Changing an antibody against a cupin domain

The target is a Cupin type-2 domain-containing protein: MKVEKSSNIKKLPVEVEGAKKAAIRWLLSKDDGAENFAMRMFELQPGGFTPLHTHPHEHEVFIIEGQGILMYEGKQHKFDAEYVIFVPGNEQHQFKNTGDSVLRFLCIIPASAS

The starting antibody Fv, with its heavy (H:) and light (L:) chains each numbered sequentially, is: VH: QVQLVQSGAEVKKPGSSVKVSCKASGGSINDFVLSWVRQAPGQGLEWMGWILPLFEQTNYAQKFQGRVIITADESSNTAYMELNSLKSEDTAVYYCAKNPVEEEGIVIDIFNLGFDIWGQGTMVTVSS VL: DIVLTQTPLSLPVSLGDQASISCRSSQSLLSSDGDTYLHWYLQKPGQSPKLLIYKVSNRASGVPDRFSGSGSGTDFTLKISRVEAEDLGVYFCSQNNYRHPVTFGAGTKLELK

Structure prediction before any mutation:
């Protein structure tokens, strides 16, 4: 059983090609005994972005704070706090922080994808 | 309104490289997708690739993959197209062109609406 | 790659004629978002191409209403209701779909008889 502030969970840089000013916290994963889902928190500094990615699993996203865009199908989808975002499996996508403060969002994926 | 101004004509030998510039004014190159399109004498138009500087992304037509490099320099508001290992069939006018940006609600189309502004073209002649 | 086939390749006209240019694609251009990203350009001699019609039927800014576009799926048409001297040149159709390389038709030369 785990009850913990997200700020106490280790923040790791996202140092893959195509990412910029991005960090991840694995809030809940199979290391905690989560067998079905993993919950990750992404933090993007101003001008930061995730890699342009395609993977077979879907993403369920909740925007905690900040503002940004999702690049999808040649279009940018604007969002700010409290937006929900669903990205189907096998769909290329990318998140960018367009604001002046940190962009923080939750991303839930199947535990098998972690 | 955005304007695109390209560097001057070039004469090159086979096997060399060329780098054509495309300077934007009236808007930032970060705000739109920019493509390079070429036209051989008496021929049609051939898309070479695009750059989206905002996401630091490029995409190249398969024919040019490995020979073309498209870059942008935000501080000079200038995009560049470099074509390596030139052949006589690379003789063409090279255009830069931008996609319009269309916003409706929270959705911004930056790619799908064609090319609304074109540079004046740069003649590149490759002769042995 | 999506192939765009234009017909005719050469279209001789007299001023005042109606002109019609066909563009046929190798696959449907209907996007999953319900739009069709088929566009038309005019290139006058010694000039850069100029956008005329975007998304099948929408005239670009400053384009006279004698130009109209129509079509769906794989078959598209550009019409000029009354040809004027400034309309002479080469017309290209094009598709811009994020999932595909951008491609152009081979062009249709509109010229005086």
């Amino acid at each position: 059983m785990k009850v913990e502030k997200s700020s106490n969970i280790k923040k790791l840089p996202v140092e893959v090609e195509g990412a910029k000013k991005a960090a991840i916290r694995w809030l809940l994963s199979k290391d905690d005994g989560a067998e079905n889902f993993a919950m990750r928190m992404f933090e993007l500094q101003p001008g930061g972005f995730t890699p342009l990615h395609t993977h077979p699993h879907e993403h369920e996203v909740f925007i905690i704070e900040g503002q940004g865009i999702l690049m999808y199908e040649g279009k940018q989808h604007k969002f700010d706090a409290e937006y929900v975002i669903f990205v189907p499996g096998n769909e290329q996508h990318q998140f960018k922080n367009t604001g002046d403060s940190v962009l923080r969002f939750l991303c839930i994926i199947p535990a098998s994808a972690s | 309104q955005v304007q695109l101004v390209q560097s001057g004509a070039e004469v090159k030998k086979p096997g060399s490289s060329v780098k054509v510039s495309c300077k934007a004014s009236g808007g930032s190159i970060n705000d739109f997708v920019l493509s390079w399109v070429r036209q051989a004498p008496g021929q049609g138009l051939e898309w070479m690739g695009w750059i989206l500087p905002l996401f630091e992304q490029t995409n190249y037509a398969q024919k040019f993959q490995g020979r073309v490099i498209i870059t942008a320099d935000e501080s000079s508001n200038t995009a560049y197209m470099e074509l390596n290992s030139l052949k006589s069939e690379d003789t063409a006018v090279y255009y830069c062109a931008k996609n319009p940006v269309e916003e409706e609600g929270i959705v911004i189309d930056i790619f799908n609406l064609g090319f609304d502004i074109w540079g004046q073209g740069t003649m590149v002649t490759v002769s042995s | 790659d999506i192939v765009l086939t234009q017909t005719p390749l050469s279209l001789p006209v007299s001023l005042g004629d109606q002109a019609s240019i066909s563009c046929r694609s190798s696959q449907s251009l209907l996007s999953s978002d319900g739009d069709t990203y088929l566009h038309w350009y005019l290139q006058k001699p010694g000039q850069s191409p100029k956008l005329l019609i975007y998304k099948v039927s929408n005239r670009a800014s400053g384009v006279p209403d004698r130009f109209s576009g129509s079509g769906s799926g794989t078959d598209f048409t550009l019409k000029i209701s009354r040809v004027e001297a400034e309309d002479l040149g080469v017309y290209f159709c094009s598709q811009n779909n994020y999932r595909h390389p951008v491609t152009f038709g081979a062009g249709t030369k509109l010229e005086l008889k």

All structures and binding effects here are computed rather than measured.

The first variant makes the change L:Y98W in CDR-L3, where the tyrosine rests against the target's Glu73 and Gly74 and hydrogen-bonds to its Gln92. True or false: this variant binds less tightly than the starting design. False; it is predicted to bind more tightly, and becomes the baseline. Tryptophan keeps those contacts and adds the target's Met71, though H:Gln57 loses a hydrogen bond to target Gln94. The larger ring probably helps by covering more nonpolar surface.

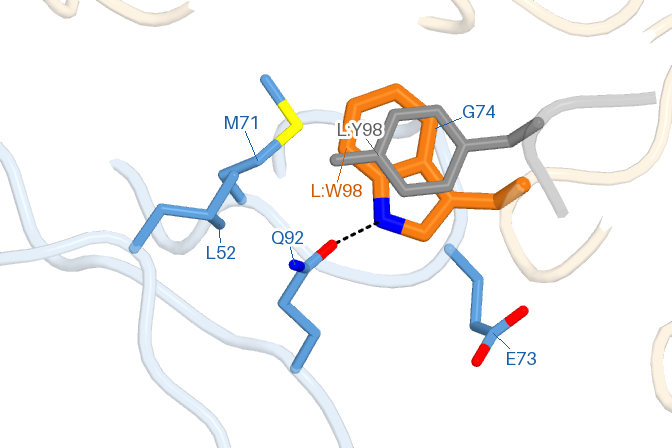
L:Y98W beside Met71, Glu73, Gly74 and Gln92, with the old side chain gray, the new one orange and target residues blue. Each close-up shows one of several predicted models, with close polar atoms joined by dashes; the description keeps to bonds found in a majority of the models.

L:D35E lengthens a CDR-L1 aspartate that has no lasting contact with the target. Is this variant at least as good as the baseline? Yes, its predicted binding roughly matches. Glutamate makes no steady contact either, which likely explains the tie, and the baseline stands.

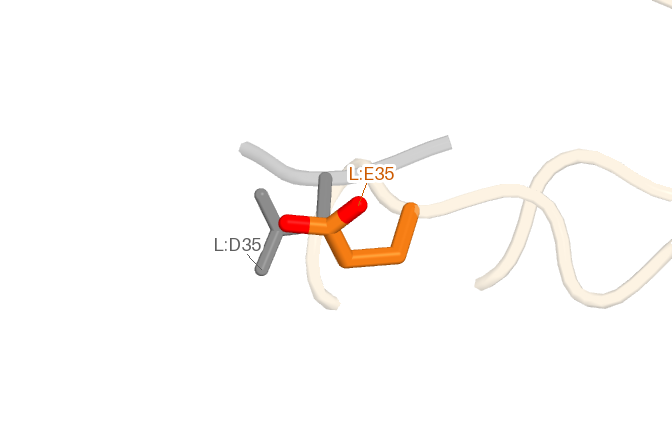
L:D35E, with no target residue near enough to draw.

Next come H:L54F and H:D109R. The CDR-H2 leucine touches target Lys96 and forms a backbone hydrogen bond with it, while the CDR-H3 aspartate lies against target Lys75. Does the variant gain or lose affinity? It loses a great deal in the prediction. Phenylalanine adds contacts with target Ile69 and Thr98, but arginine puts a positive charge beside Lys75. Hydrogen bonds from L:Tyr37 to Lys75 and H:Asn112 to target Glu73 disappear. Repulsion is a plausible cause, though neither change is tested alone.

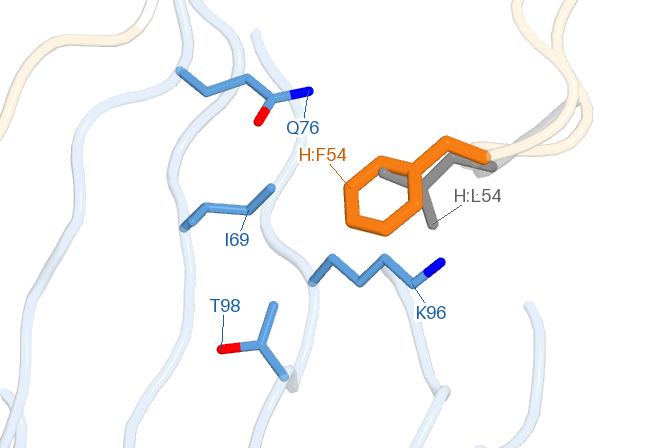
H:L54F near target Ile69, Lys96 and Thr98.

H:E56I replaces a glutamate that touches target Phe49 and forms a salt bridge with target Lys20. It comes with L:R99K, replacing an arginine that bridges to target Glu73 and Glu91. Would the pair leave binding unaffected? Yes, essentially, in the model, so the baseline stays. Isoleucine makes no steady contact, lysine only grazes target Gln92, and L:Ser32 gains a hydrogen bond to Glu73. These salt bridges may be worth little, as is common where water competes for the charges.

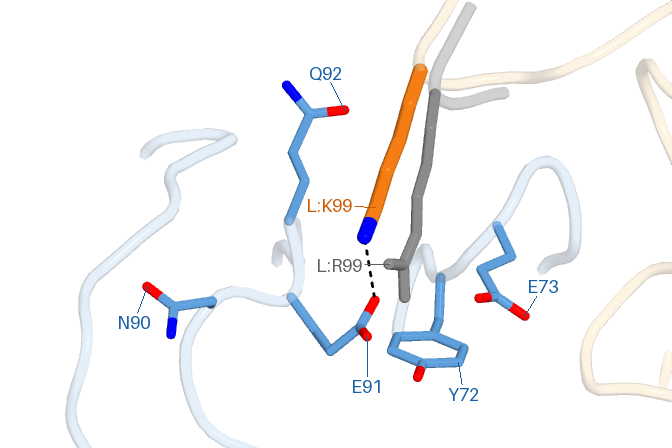
L:R99K near target Glu73, Glu91 and Gln92.

H:F55L shrinks a ring nestled among target Phe49, Ile69, Met71, Gln94 and Lys96, and H:N112D charges an asparagine that hydrogen-bonds to the backbone of target Glu73. True or false: binding weakens. True, the prediction is far worse, and the antibody cannot be placed on the target with confidence. New contacts therefore can't be read. Leucine may underfill the patch, or aspartate may be unwelcome beside an acidic residue.

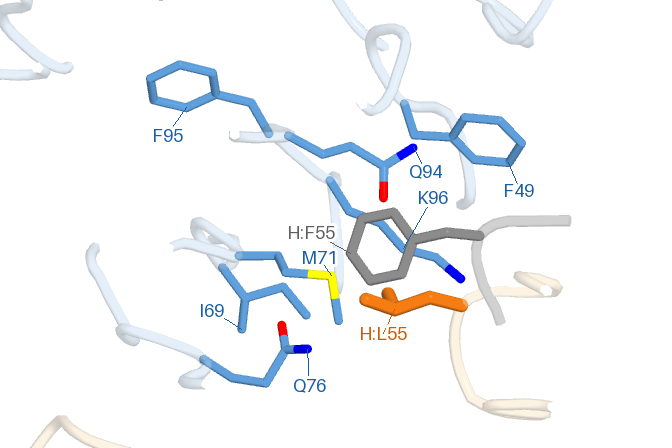
H:F55L with target Phe49, Ile69, Met71, Gln94 and Lys96.

H:E103K and L:D33E alter two acids that form salt bridges with target Lys78 and Lys75, respectively. Does this variant measure up to the baseline? No, its predicted binding falls short. L:Glu33 keeps its bridge and L:Asp35 gains one to Lys75, but H:Lys103 finds no steady partner, and H:Leu54 loses its hydrogen bond to target Lys96. The charge reversal near Lys78 seems the likelier culprit.

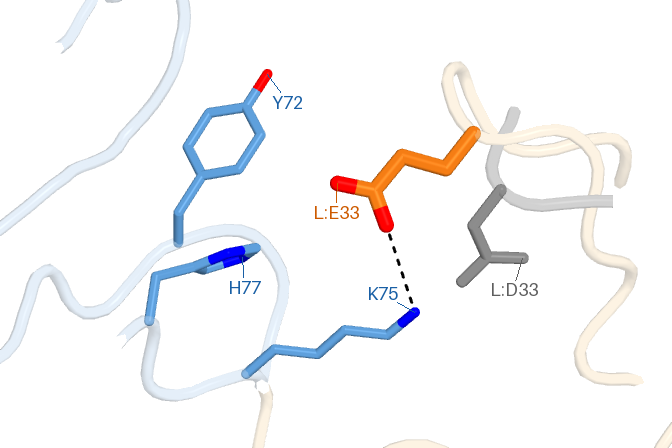
L:D33E beside target Tyr72, Lys75 and His77.

H:D109N neutralizes the aspartate against target Lys75, while L:W98K replaces the ring that covers target Met71, Glu73 and Gly74 and bonds to Gln92. Is affinity gained or lost? Predicted affinity drops sharply. Asparagine still touches Lys75, but L:Tyr37 loses its bond there, and L:Lys98 retains only Glu73. Losing the ring probably hurts. So might losing the acid, since both variants that replace H:Asp109 fare very badly.

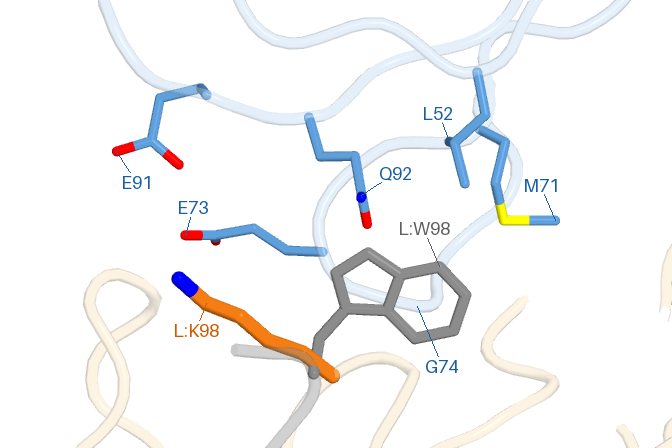
L:W98K with target Met71, Glu73, Gly74 and Gln92.

H:F111I changes a CDR-H3 residue that lies on target Gly74 and shares a backbone hydrogen bond with it. Is binding unaffected? No, it is expected to drop. Isoleucine still touches Gly74, but the hydrogen bond goes, as does the packing of L:Arg99 against target Glu73. A side chain that branches close to the backbone may nudge the loop out of alignment.

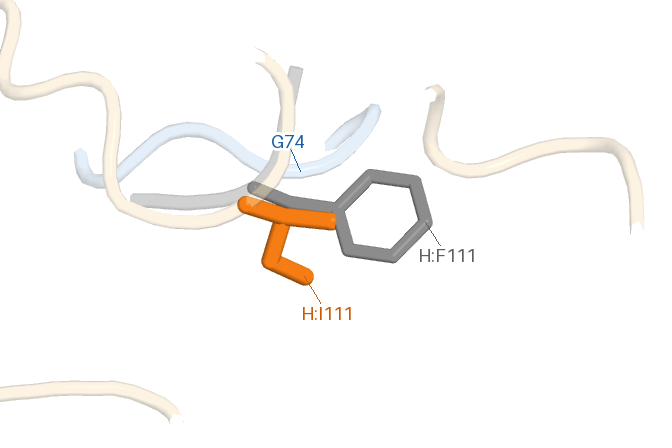
H:F111I against target Gly74.

H:F55Q makes the residue on the target's Ile69 and Met71 patch polar, and H:V107Y enlarges a valine touching target Lys75 and His77. True or false: this variant binds less tightly. True, according to the model. Tyrosine keeps the valine's contacts and hydrogen-bonds to Lys75. Glutamine bonds to target Gln94 but abandons the rest of the patch, while H:Leu54 loses target Lys96 and H:Glu56 its salt bridge. The new hydrogen bonds apparently cannot repay what is lost.

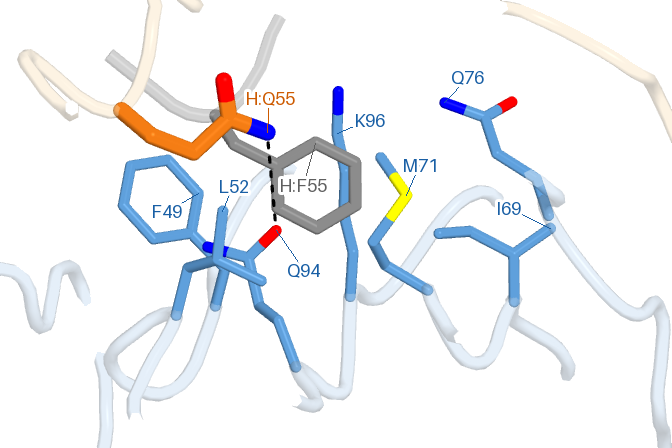
H:F55Q among target Phe49, Ile69, Met71, Gln94 and Lys96.

H:L54K puts a lysine where leucine touches and hydrogen-bonds to target Lys96. Does it clear the bar set by the baseline? It is predicted to draw level, and is not carried forward. Lysine makes no steady contact, which suggests that the leucine contributes little.

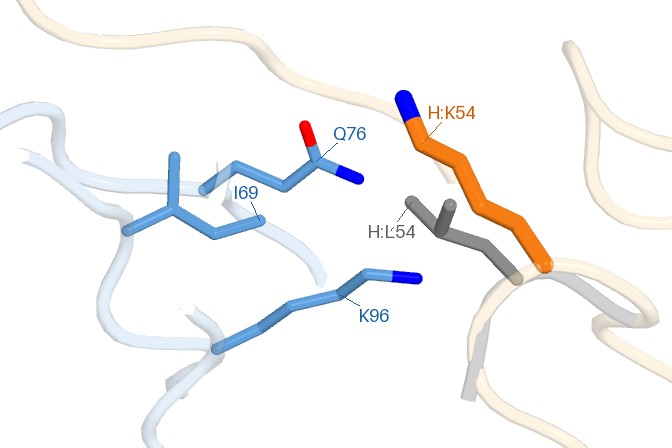
H:L54K near target Ile69, Gln76 and Lys96.

H:Q57A trims a glutamine resting on target Leu52, and L:Y37H replaces a tyrosine that hydrogen-bonds to target Lys75. Which way does affinity move? The computed affinity falls. Alanine still touches Leu52, whereas histidine makes no steady contact. The shorter ring probably cannot reach Lys75, although trimming the glutamine may also cost something.

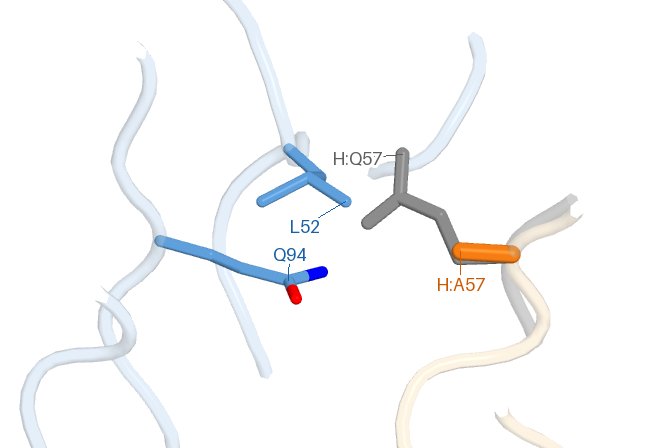
H:Q57A with target Leu52 and Gln94.

H:E56R reverses the charge paired with target Lys20, and H:V107I slightly enlarges the valine on target Lys75 and His77. Would binding stay the same? No, the model has it weakening. Isoleucine keeps the valine's contacts, while arginine sets like charge near Lys20. Since the variant with an uncharged residue at H:56 ties, repulsion is a better guess than the missing salt bridge, though the extra bulk at H:107 may contribute.

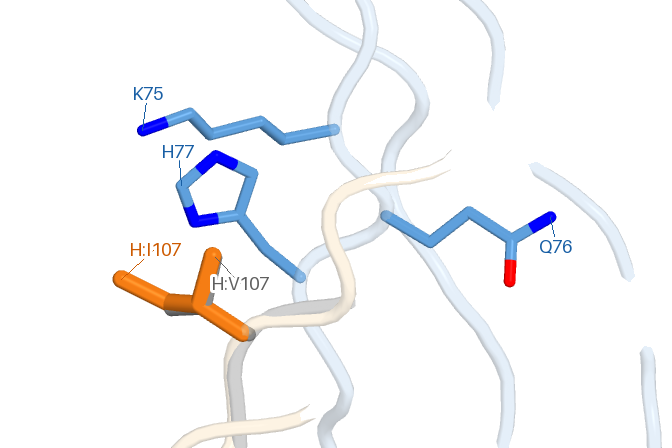
H:V107I beside target Lys75, Gln76 and His77.

H:Q57N shortens the glutamine on target Leu52, and H:P100L replaces a CDR-H3 proline with no steady target contact. True or false: binding becomes weaker. False; it is predicted to tighten, and both changes join the baseline. Asparagine keeps Leu52 and restores the hydrogen bond to target Gln94, while leucine stays off the target. The shorter amide may be better positioned, but the proline's removal could also help by altering the loop.

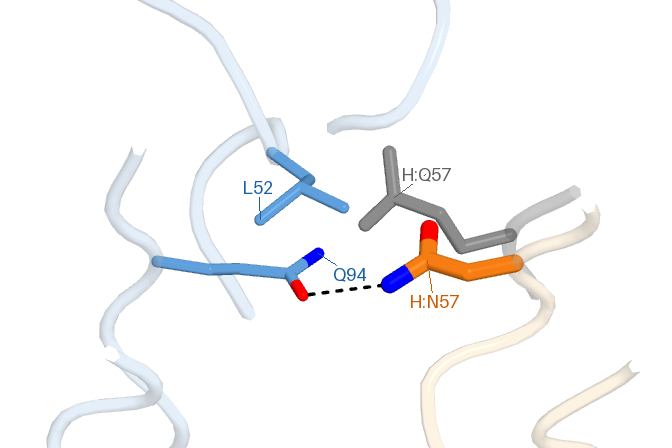
H:Q57N with target Leu52 and Gln94.

H:I110P changes an isoleucine that touches target Met71 and Gln76 and pairs its backbone with Gly74. Can this variant match the new baseline? No, it falls short in the prediction. Proline keeps only Gln76, and both it and H:Phe111 lack the backbone bond to Gly74. Proline has no amide hydrogen to donate and restricts the backbone, so it likely disrupts the pairing.

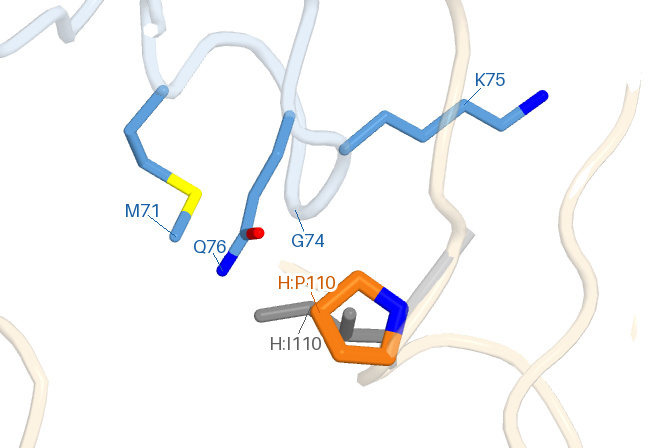
H:I110P with target Met71, Gly74, Lys75 and Gln76.

H:I106L swaps a CDR-H3 residue whose backbone hydrogen-bonds to that of target Lys78. Does it gain or lose affinity? Neither; modelled affinity is about the same, and the baseline holds. Leucine keeps the bond and adds some packing against Lys78. The backbone seems to do the work here.

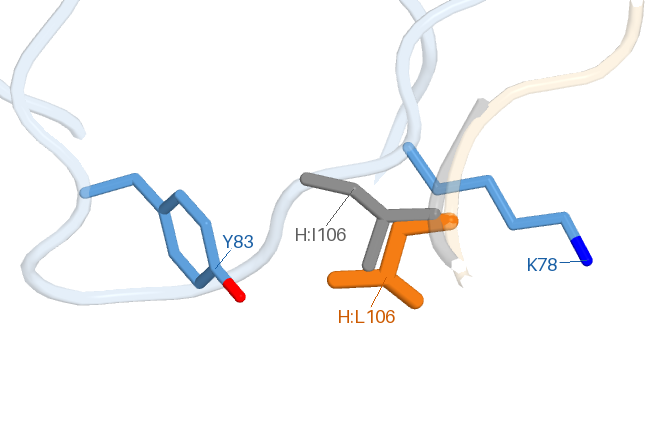
H:I106L near target Lys78 and Tyr83.

H:L54G removes the side chain against target Lys96, and H:F55M replaces the ring on target Ile69, Met71, Gln94 and Lys96. Is it true that binding is unaffected? No, it is predicted to rise, and both changes are kept. Glycine retains the backbone bond to Lys96, while methionine keeps all four contacts and adds a backbone hydrogen bond to Gln94. A flexible glycine may let the long, nonpolar methionine settle in, though their effects cannot be separated.

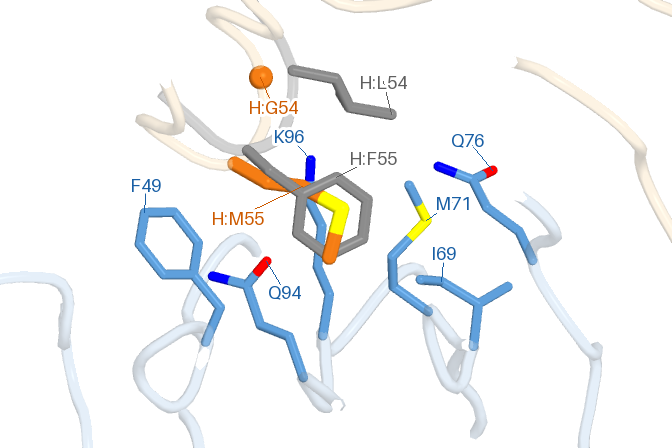
H:L54G and H:F55M with target Ile69, Met71, Gln94 and Lys96.

This variant is the best overall. It carries L:Y98W, H:Q57N, H:P100L, H:L54G and H:F55M, and is predicted to bind far better than the start, with a confidently modelled interface.

Its sequence is: VH: QVQLVQSGAEVKKPGSSVKVSCKASGGSINDFVLSWVRQAPGQGLEWMGWILPGMENTNYAQKFQGRVIITADESSNTAYMELNSLKSEDTAVYYCAKNLVEEEGIVIDIFNLGFDIWGQGTMVTVSS VL: DIVLTQTPLSLPVSLGDQASISCRSSQSLLSSDGDTYLHWYLQKPGQSPKLLIYKVSNRASGVPDRFSGSGSGTDFTLKISRVEAEDLGVYFCSQNNWRHPVTFGAGTKLELK

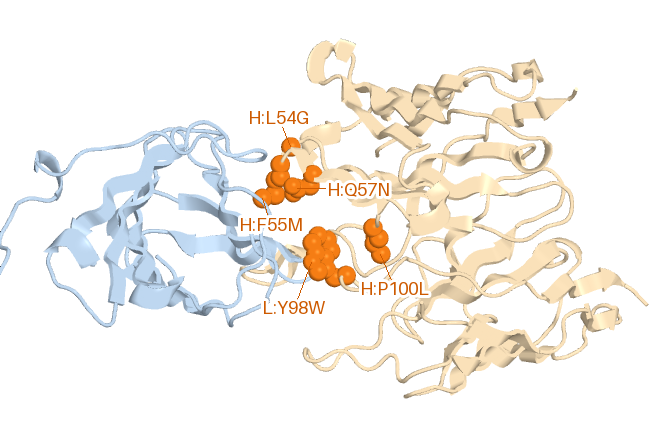
The final complex, with the target pale blue, the binder pale orange and side chains that differ from the start as orange spheres.

For this target, the predictions favor a CDR-H3 whose backbone pairs with target Gly74, Gln76 and Lys78 through H:106, H:108, H:110 and H:111. Isoleucine and leucine both suit H:106, while H:110 does better with isoleucine than proline, and H:111 with phenylalanine than isoleucine. They also favor nonpolar cover around target Met71, from tryptophan at L:98 and methionine at H:55, the latter alongside glycine at H:54. Asparagine at H:57, tested only with leucine at H:100, supplies a hydrogen bond to target Gln94.

The target's Lys75 and Lys78 appear to want acidic or hydrogen-bonding partners, namely H:Glu103, H:Asp109, L:Asp33 and L:Tyr37, and H:Asn112 is best left to bond with the backbone of target Glu73. The predictions argue against positive charge facing target Lys20, Lys75 or Lys78, against leucine or glutamine at H:55, and against lysine at L:98. Those warnings come from paired changes, so they are less certain than the evidence for protecting the backbone pairing at Gly74.